# Nanobody mutations against a Bacteroidota antitoxin-domain protein

The site poses a mixed chemical problem: a binder must cover greasy phenylalanine and methionine side chains while also satisfying a histidine and a polar, lysine-bearing loop. The target is an antitoxin Xre/MbcA/ParS-like toxin-binding domain-containing protein from Bacteroidota. All structures and effects on binding here come from a prediction model, not from measurement.

Target sequence: MAIRRKASVVSPRLAARKVTAKVSHPASVSIIYSGMEQSENQMTPFEKMEKLHQGISKAHLERLKVRTELDYDKLSHVLSVTRSTLIKKKGEQKYSFAVGERILDLADIYSYGYKVFEDEVKFRDWMFKPNHALGGKAPYDILDNQFGRQEVRNLIGRIEYGVYS

Starting nanobody: QVQLQESGGGLVQAGGSLRLSCAASGSPSGVYLTGWYRQAPGKQRELLASIFVDGVTYYADSVKDRFTISRDNAKNTVYLQINSLKPEDTAVYYCNSIRDASDDSYTQYWGQGTQVTVSS

Computed backbone of the complex, before any changes:
């Protein structure tokens, strides 16, 4: 992969914000499945099993990366897998079931957060802000395990229902 | 290198039962999830039930009251008991096994299918 040249590197995130600043995704749009109107947070456990049986590919991870704006270092941390493992696969090559499950779980959280916040930029920012309910940790800091991911879901739920005012 | 062979299909009257078998051969170690699918003419293949190596099961709502997935580890075989059969259950039934490779990749194996035909 060619390295982008010198000081002319424009952050894809900054350029994307200028060109695609409209983050007007339909409320039901999937994070990782192109063209799917059902978002991950609306899937039943069995529907998620169907997706896991099909396998979670590098292409799905790349959509996750774009939609969350998490770089490979951050994804490696959250998904508990080496950066090399994430990068080496291409296109429709599938990750292990365990890695795929974590990818889908992260997509679930982001789809829920995007729905509740109705503003993707605000949700992505919230994920990195210190949070009093987490003892000063950011929600991102605890995504690397299932208990932390559940606690992040709980926080989003409190916002959705007005408990966290 | 896992080979899957389904068996146990056939013609059965409505209300009847069949037990489908999915026998795994070759090098089945590392298979951690097996599912049963079906495909009726003109329809997409649909997942019916799944069983993990540790015995945890999942079912589609459409069949959870009538179908039971189970496994016999000694025989490397996964079963689907299909009861109270209806004409709309007519389809080719396939098993699928998922194996994690040591390189954090994953491989699927499909059987050839077994026909189930339910007469009214």
């Amino acid at each position: 992969m060619a390295i982008r040249r010198k000081a002319s590197v424009v952050s894809p995130r900054l350029a994307a914000r200028k060109v695609t600043a409209k983050v007007s995704h339909p409320a039901s749009v999937s994070i990782i499945y192109s063209g799917m109107e059902q978002s991950e947070n609306q899937m039943t456990p069995f529907e998620k099993m169907e997706k896991l049986h099909q396998g979670i590919s590098k292409a799905h991870l790349e959509r996750l990366k774009v939609r969350t704006e998490l770089d490979y270092d951050k994804l490696s941390h959250v998904l508990s897998v080496t950066r090399s493992t994430l990068i080496k696969k291409k296109g429709e090559q599938k990750y292990s079931f365990a890695v795929g499950e974590r990818i889908l779980d992260l997509a679930d959280i982001y789809s829920y957060g995007y729905k509740v916040f109705e503003d993707e930029v605000k949700f992505r920012d919230w994920m990195f802000k210190p949070n009093h309910a987490l003892g000063g940790k950011a929600p991102y800091d605890i995504l690397d395990n299932q208990f932390g991911r559940q606690e992040v879901r709980n926080l989003i739920g409190r916002i959705e229902y007005g408990v966290y005012s | 290198q896992v080979q899957l062979q389904e068996s146990g299909g056939g013609l059965v009257q409505a209300g009847g039962s069949l037990r489908l078998s999915c026998a795994a051969s070759g090098s089945p170690s590392g298979v951690y999830l097996t599912g049963w699918y079906r495909q009726a003419p003109g329809k997409q293949r649909e997942l019916l039930a799944s069983i993990f190596v540790d015995g945890v099961t999942y079912y589609a709502d459409s069949v959870k009251d009538r179908f039971t997935i189970s496994r016999d580890n000694a025989k490397n075989t996964v079963y689907l008991q299909i009861n109270s059969l209806k004409p709309e259950d007519t389809a080719v039934y396939y098993c699928n096994s998922i194996r994690d490779a040591s390189d954090d990749s994953y491989t699927q194996y499909w059987g050839q299918g077994t026909q189930v035909t339910v007469s009214s």

Numbering runs sequentially along each chain, without an antibody scheme. Each round mutates the incumbent, the best design so far, and is compared with it.

## Round 1

Two CDR3 mutations, I to V at position 98 and Y to I at position 106, have a negative predicted effect. In the incumbent, I98 rests against target H53. Binder Y106 hydrogen-bonds to that histidine's backbone and lies along target G55, K94, Y95 and S96. The mutant has no reliable pose, so its contacts cannot apportion blame.

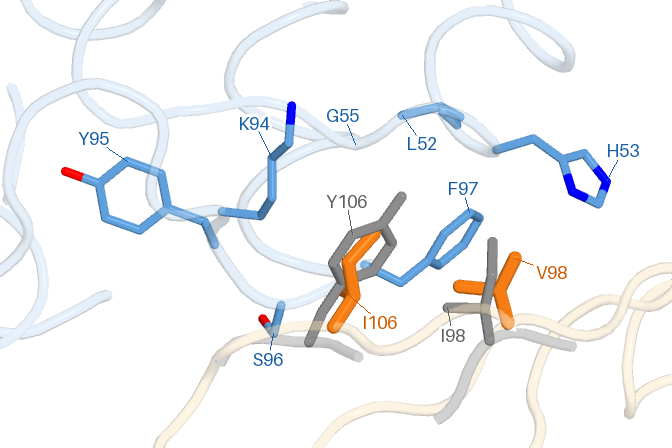
Positions 98 (I to V) and 106 (Y to I) near target H53 and K94–F97, with old side chains gray, new ones orange and target residues blue. The close-ups each come from a single predicted structure, whose polar contacts are dashed; a bond that most other predictions lack is treated as absent in the text.

## Round 2

With I to V at position 98 alone, predicted binding is reduced. The model again cannot place the nanobody confidently. Valine is one carbon shorter and may not reach target H53 as well.

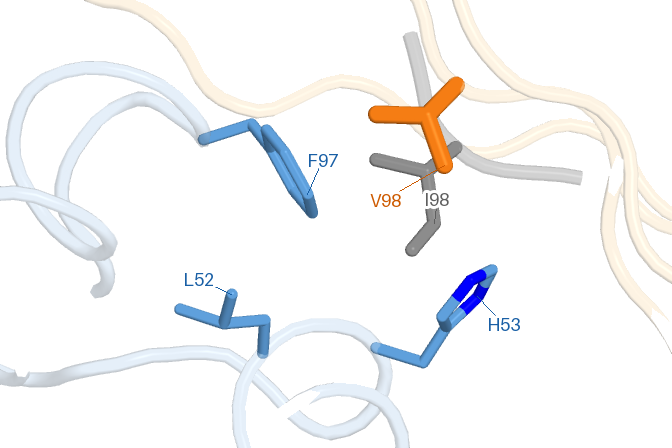
I to V at position 98, with target L52, H53 and F97.

## Round 3

Y to I at position 106, by itself, gives a predicted loss. No dependable pose emerges. Isoleucine lacks the hydroxyl and broad ring of tyrosine, on which this version of the interface seems to rely.

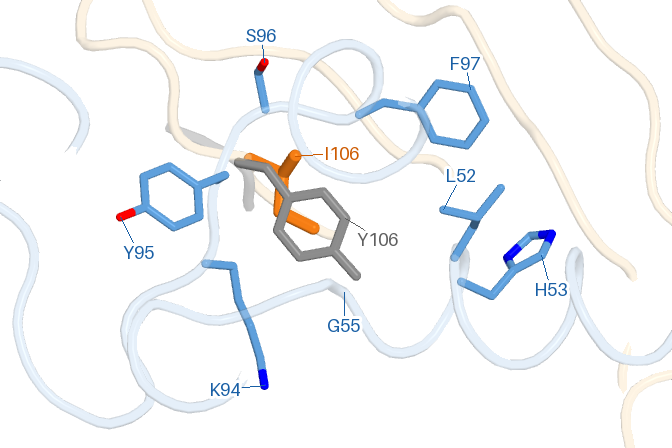
Y to I at position 106, with target H53, G55 and K94–F97.

## Round 4

This round combines Y to G at position 32, F to W at position 52 and Y to H at position 106, and the modelled interface deteriorates. Binder Y32 in CDR1 and F52 in CDR2 both meet target F97, with F52 also covering target M49. Glycine removes a ring and tryptophan enlarges one, but the pose is too uncertain to single out any of the three mutations.

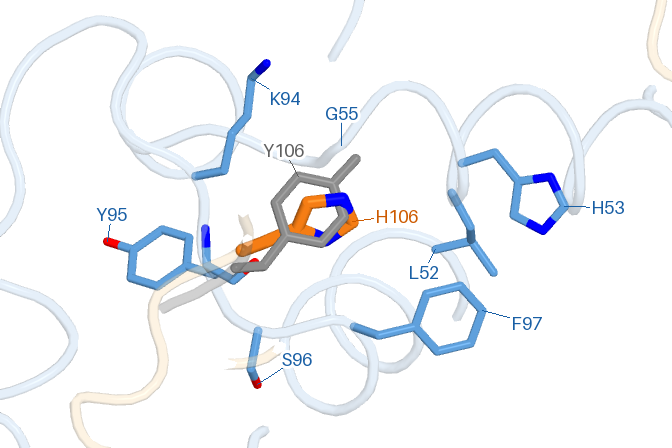
Y to H at position 106, with target H53, G55 and K94–F97.

## Round 5

For Y to F at position 58, in CDR2, the predicted effect is positive. Tyrosine contacts target P45, F46 and M49, and phenylalanine keeps F46 and M49. Dropping a hydroxyl plausibly suits this nonpolar helical patch. The mutant becomes the incumbent.

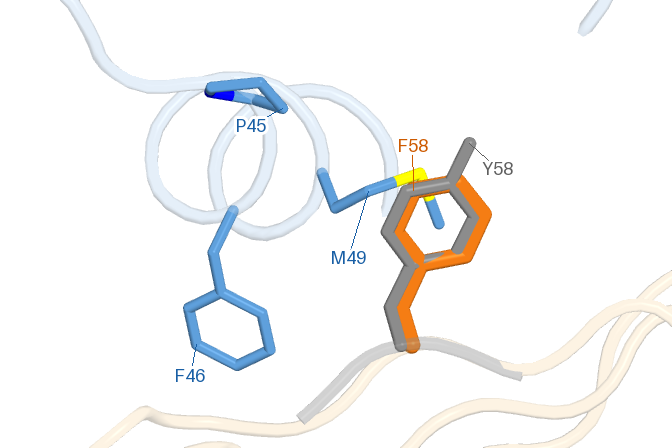
Y to F at position 58, with target P45, F46 and M49.

## Round 6

Y to I at position 106, now alongside F58, causes a large predicted loss. The tyrosine's hydrogen bond to the target H53 backbone is given up, and no trustworthy pose results. F58 does not compensate.

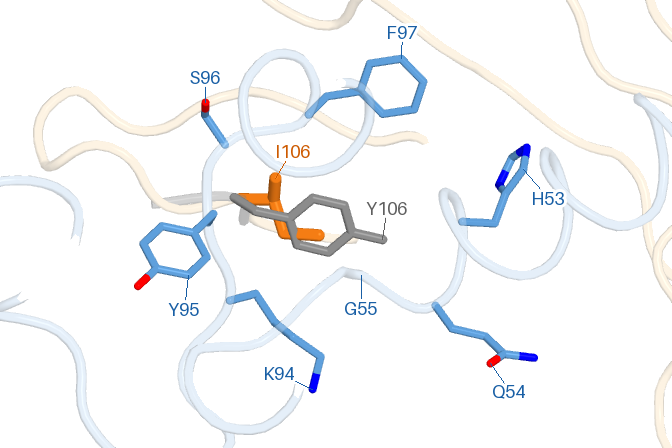
Y to I at position 106, with target H53–G55 and K94–F97.

## Round 7

With F to W at position 52, Y to F at position 59 and D to F at position 100, predicted binding is sharply reduced. In the incumbent, F52 covers target M49 and F97, Y59 only grazes target F46, and D100 in CDR3 touches target S96 and hydrogen-bonds to the F97 backbone. Crowding or the missing carboxylate could be responsible, but the mutant's placement is unresolved.

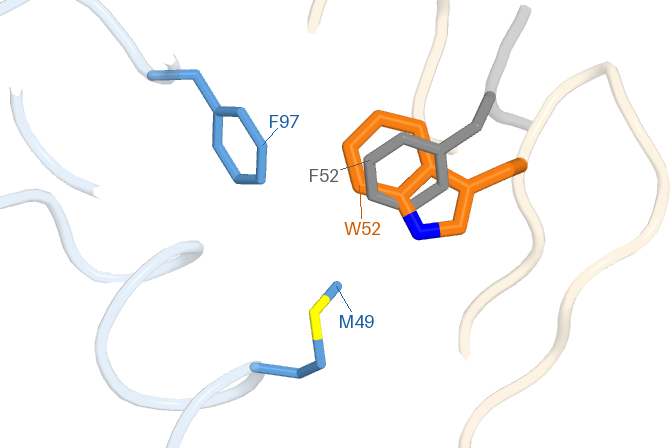
F to W at position 52, with target M49 and F97.

## Round 8

Three aromatics are replaced: Y to Q at position 32, F to L at position 52 and Y to I at position 106. The modelled interface improves greatly, and all three are carried forward.

Binder Q32 still meets target F97, and L52 still covers target M49 and F97. I106 gives up target H53 and G55, keeps K94 and S96, and reaches F97. Binder D103 and D104 gain backbone hydrogen bonds to target K89, while binder Y37 and F58 lose their packing against target H53 and F46, respectively.

Since I106 alone is a predicted loss, its effect depends on its companions. Smaller side chains around target F97 may let CDR3 settle differently, though neither Q32 nor L52 is tested separately.

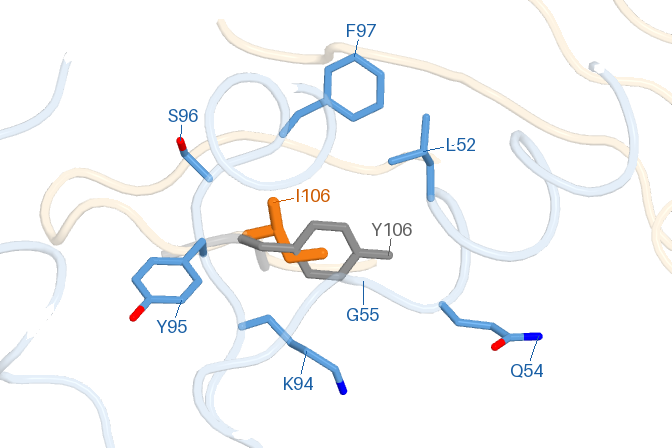
Y to I at position 106, with target G55 and K94–F97.

## Round 9

D to S at position 103 and S to Y at position 105, both in CDR3, bring a predicted loss. Position 103 loses its backbone hydrogen bond to target K89, and Y105, like serine, only skims target K89 and K94–S96. Binder F58 regains target F46, but D104 slips off target T85, suggesting a displaced loop.

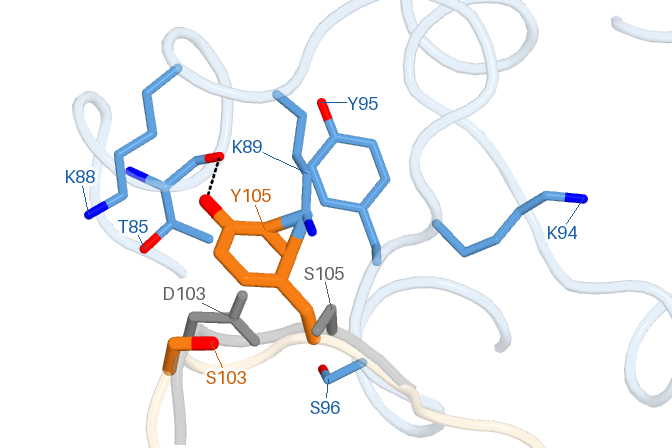
D to S at position 103 and S to Y at position 105, with target T85, K89 and K94–S96.

## Round 10

The predicted effect of D to E at position 104 with S to Y at position 105 is negative. Binder D104 nestles against target T85, hydrogen-bonds to it and pairs backbones with target S96. The longer glutamate retains only the backbone bond to target K89, which binder D103 loses. Y105 remains peripheral, and either mutation could be disturbing the loop.

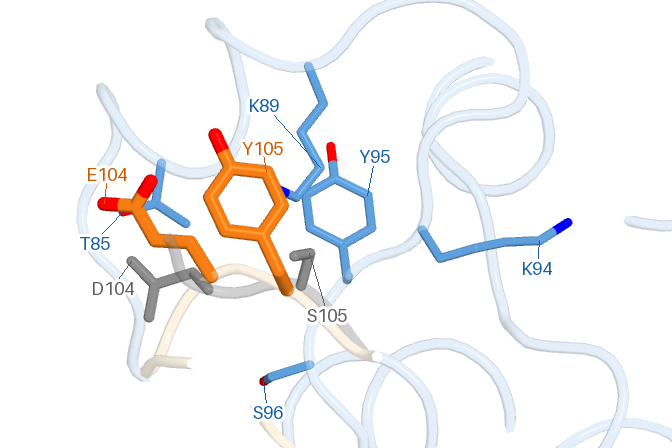
D to E at position 104 and S to Y at position 105, with target T85, K89 and S96.

## Round 11

S to Y at position 105 alone reduces predicted binding. The ring now lies against target K89 and Q93, where serine makes only glancing contact with the loop. This added contact does not explain the result.

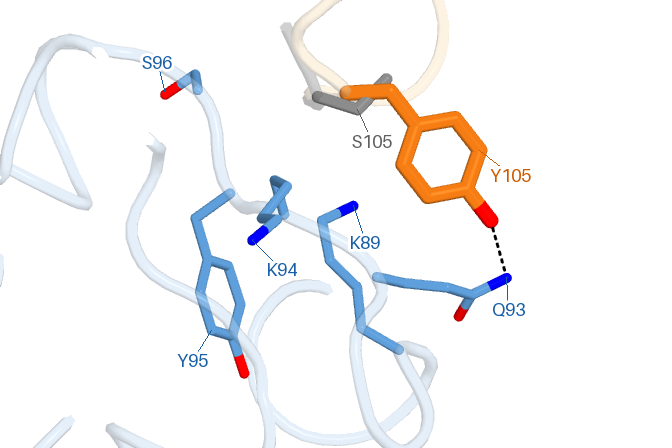
S to Y at position 105, with target K89 and Q93–S96.

## Round 12

L to V at position 33, in CDR1, and S to G at position 105 together yield a predicted gain. V33 keeps leucine's contacts with target H53 and F97, G105 stays marginal, and binder D104 loses its backbone bond to target K89. The contacts offer no clear reason, although glycine may ease the loop's turn. Both mutations join the incumbent.

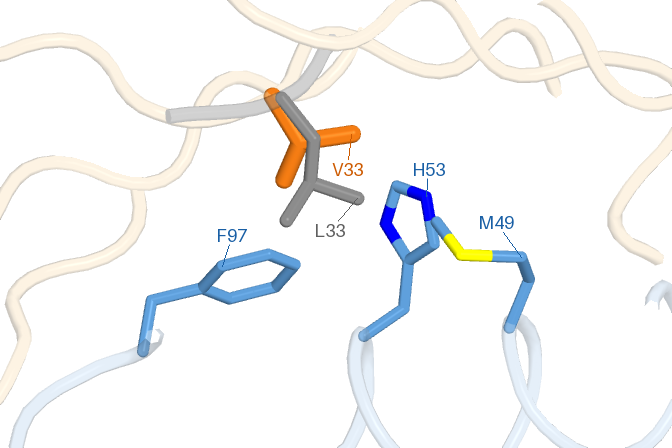
L to V at position 33, with target M49, H53 and F97.

## Round 13

After D to S at position 103 and D to E at position 104, the modelled interface deteriorates markedly. S103 keeps the backbone bond to target K89, and E104 keeps target T85 and S96. Missing is the salt bridge that the incumbent's D104 makes with target K88. Removing one negative charge and shifting another probably suits these lysines poorly.

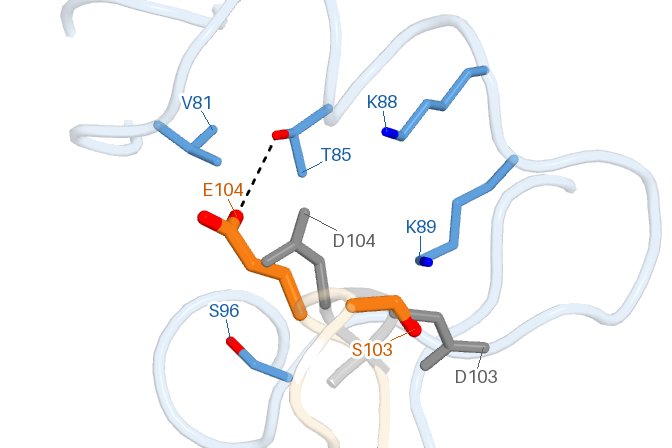
D to S at position 103 and D to E at position 104, with target T85, K88, K89 and S96.

## Round 14

G to Y at position 105 has a negative predicted effect. The tyrosine merely brushes target K89. Binder D104 takes over the K89 backbone bond from D103 but loses its pairing with target S96, and I106 leaves target F97. Here the ring appears to unsettle its neighbours.

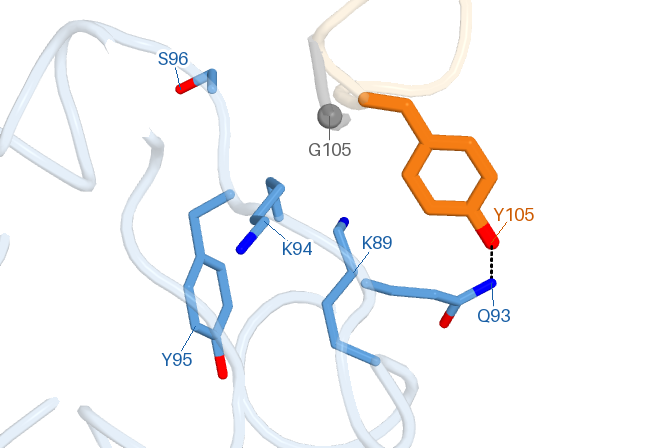
G to Y at position 105, with target K89 and Q93–S96.

## Round 15

Pairing I to V at position 98 with G to Y at position 105 produces a large predicted loss. V98 has only a tenuous hold on target H53, and Y105 stays at the edge of the interface. The backbone bonds shift as in round 14, and new contact between binder D100 and target F97 does not make up for it. The shorter valine seems to add to the cost, consistent with round 2.

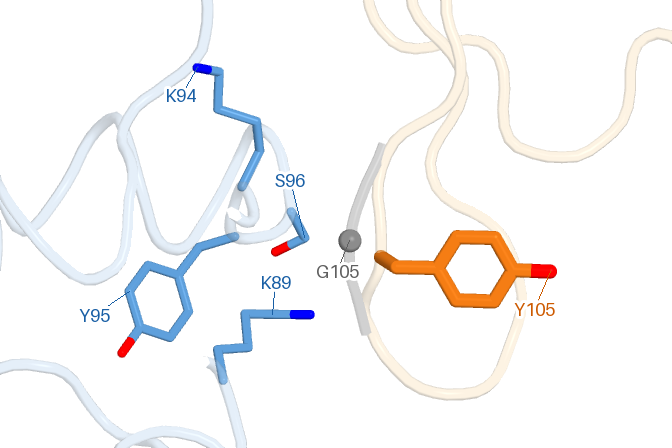
G to Y at position 105, with target K89 and K94–S96.

## The final design

The best design overall comes from round 12 and carries Q32, V33, L52, F58, G105 and I106. Its modelled interface is confident, and predicted binding is much improved over the start.

Final sequence: QVQLQESGGGLVQAGGSLRLSCAASGSPSGVQVTGWYRQAPGKQRELLASILVDGVTFYADSVKDRFTISRDNAKNTVYLQINSLKPEDTAVYYCNSIRDASDDGITQYWGQGTQVTVSS

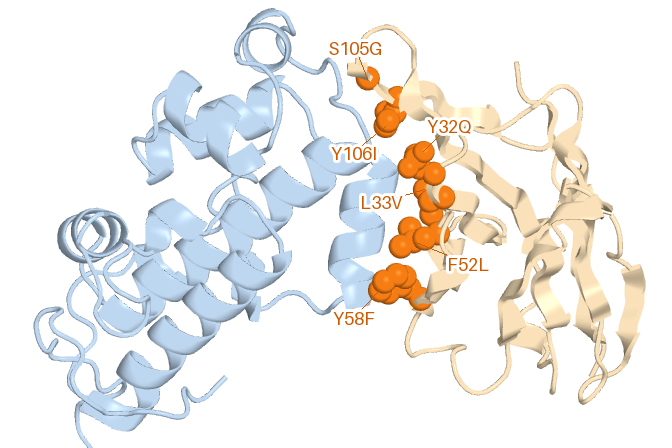
The final complex, with the target pale blue, the binder pale orange and side chains that differ from the start as orange spheres.

## What this target wants

The predictions favor compact side chains around target F97: binder Q32, V33, L52 and I106, with D100 hydrogen-bonding to its backbone. On the nonpolar helix, they favor F58 against target P45 and M49. Binder L47 and A60 cover target F46, though neither is varied.

Target H53 is held by binder V33, L47 and I98, with hydrogen bonds from Y37, S50 and Q108. At position 98, isoleucine is preferred to valine.

Beside target T85, K88, K89 and S96, the predictions favor aspartates at binder positions 103 and 104, followed by a small residue at 105. They disfavor tyrosine at 105, and I106 while positions 32 and 52 remain aromatic. Tryptophan at 52, serine at 103 and glutamate at 104 appear only in combinations with predicted losses, so the case against each is less certain.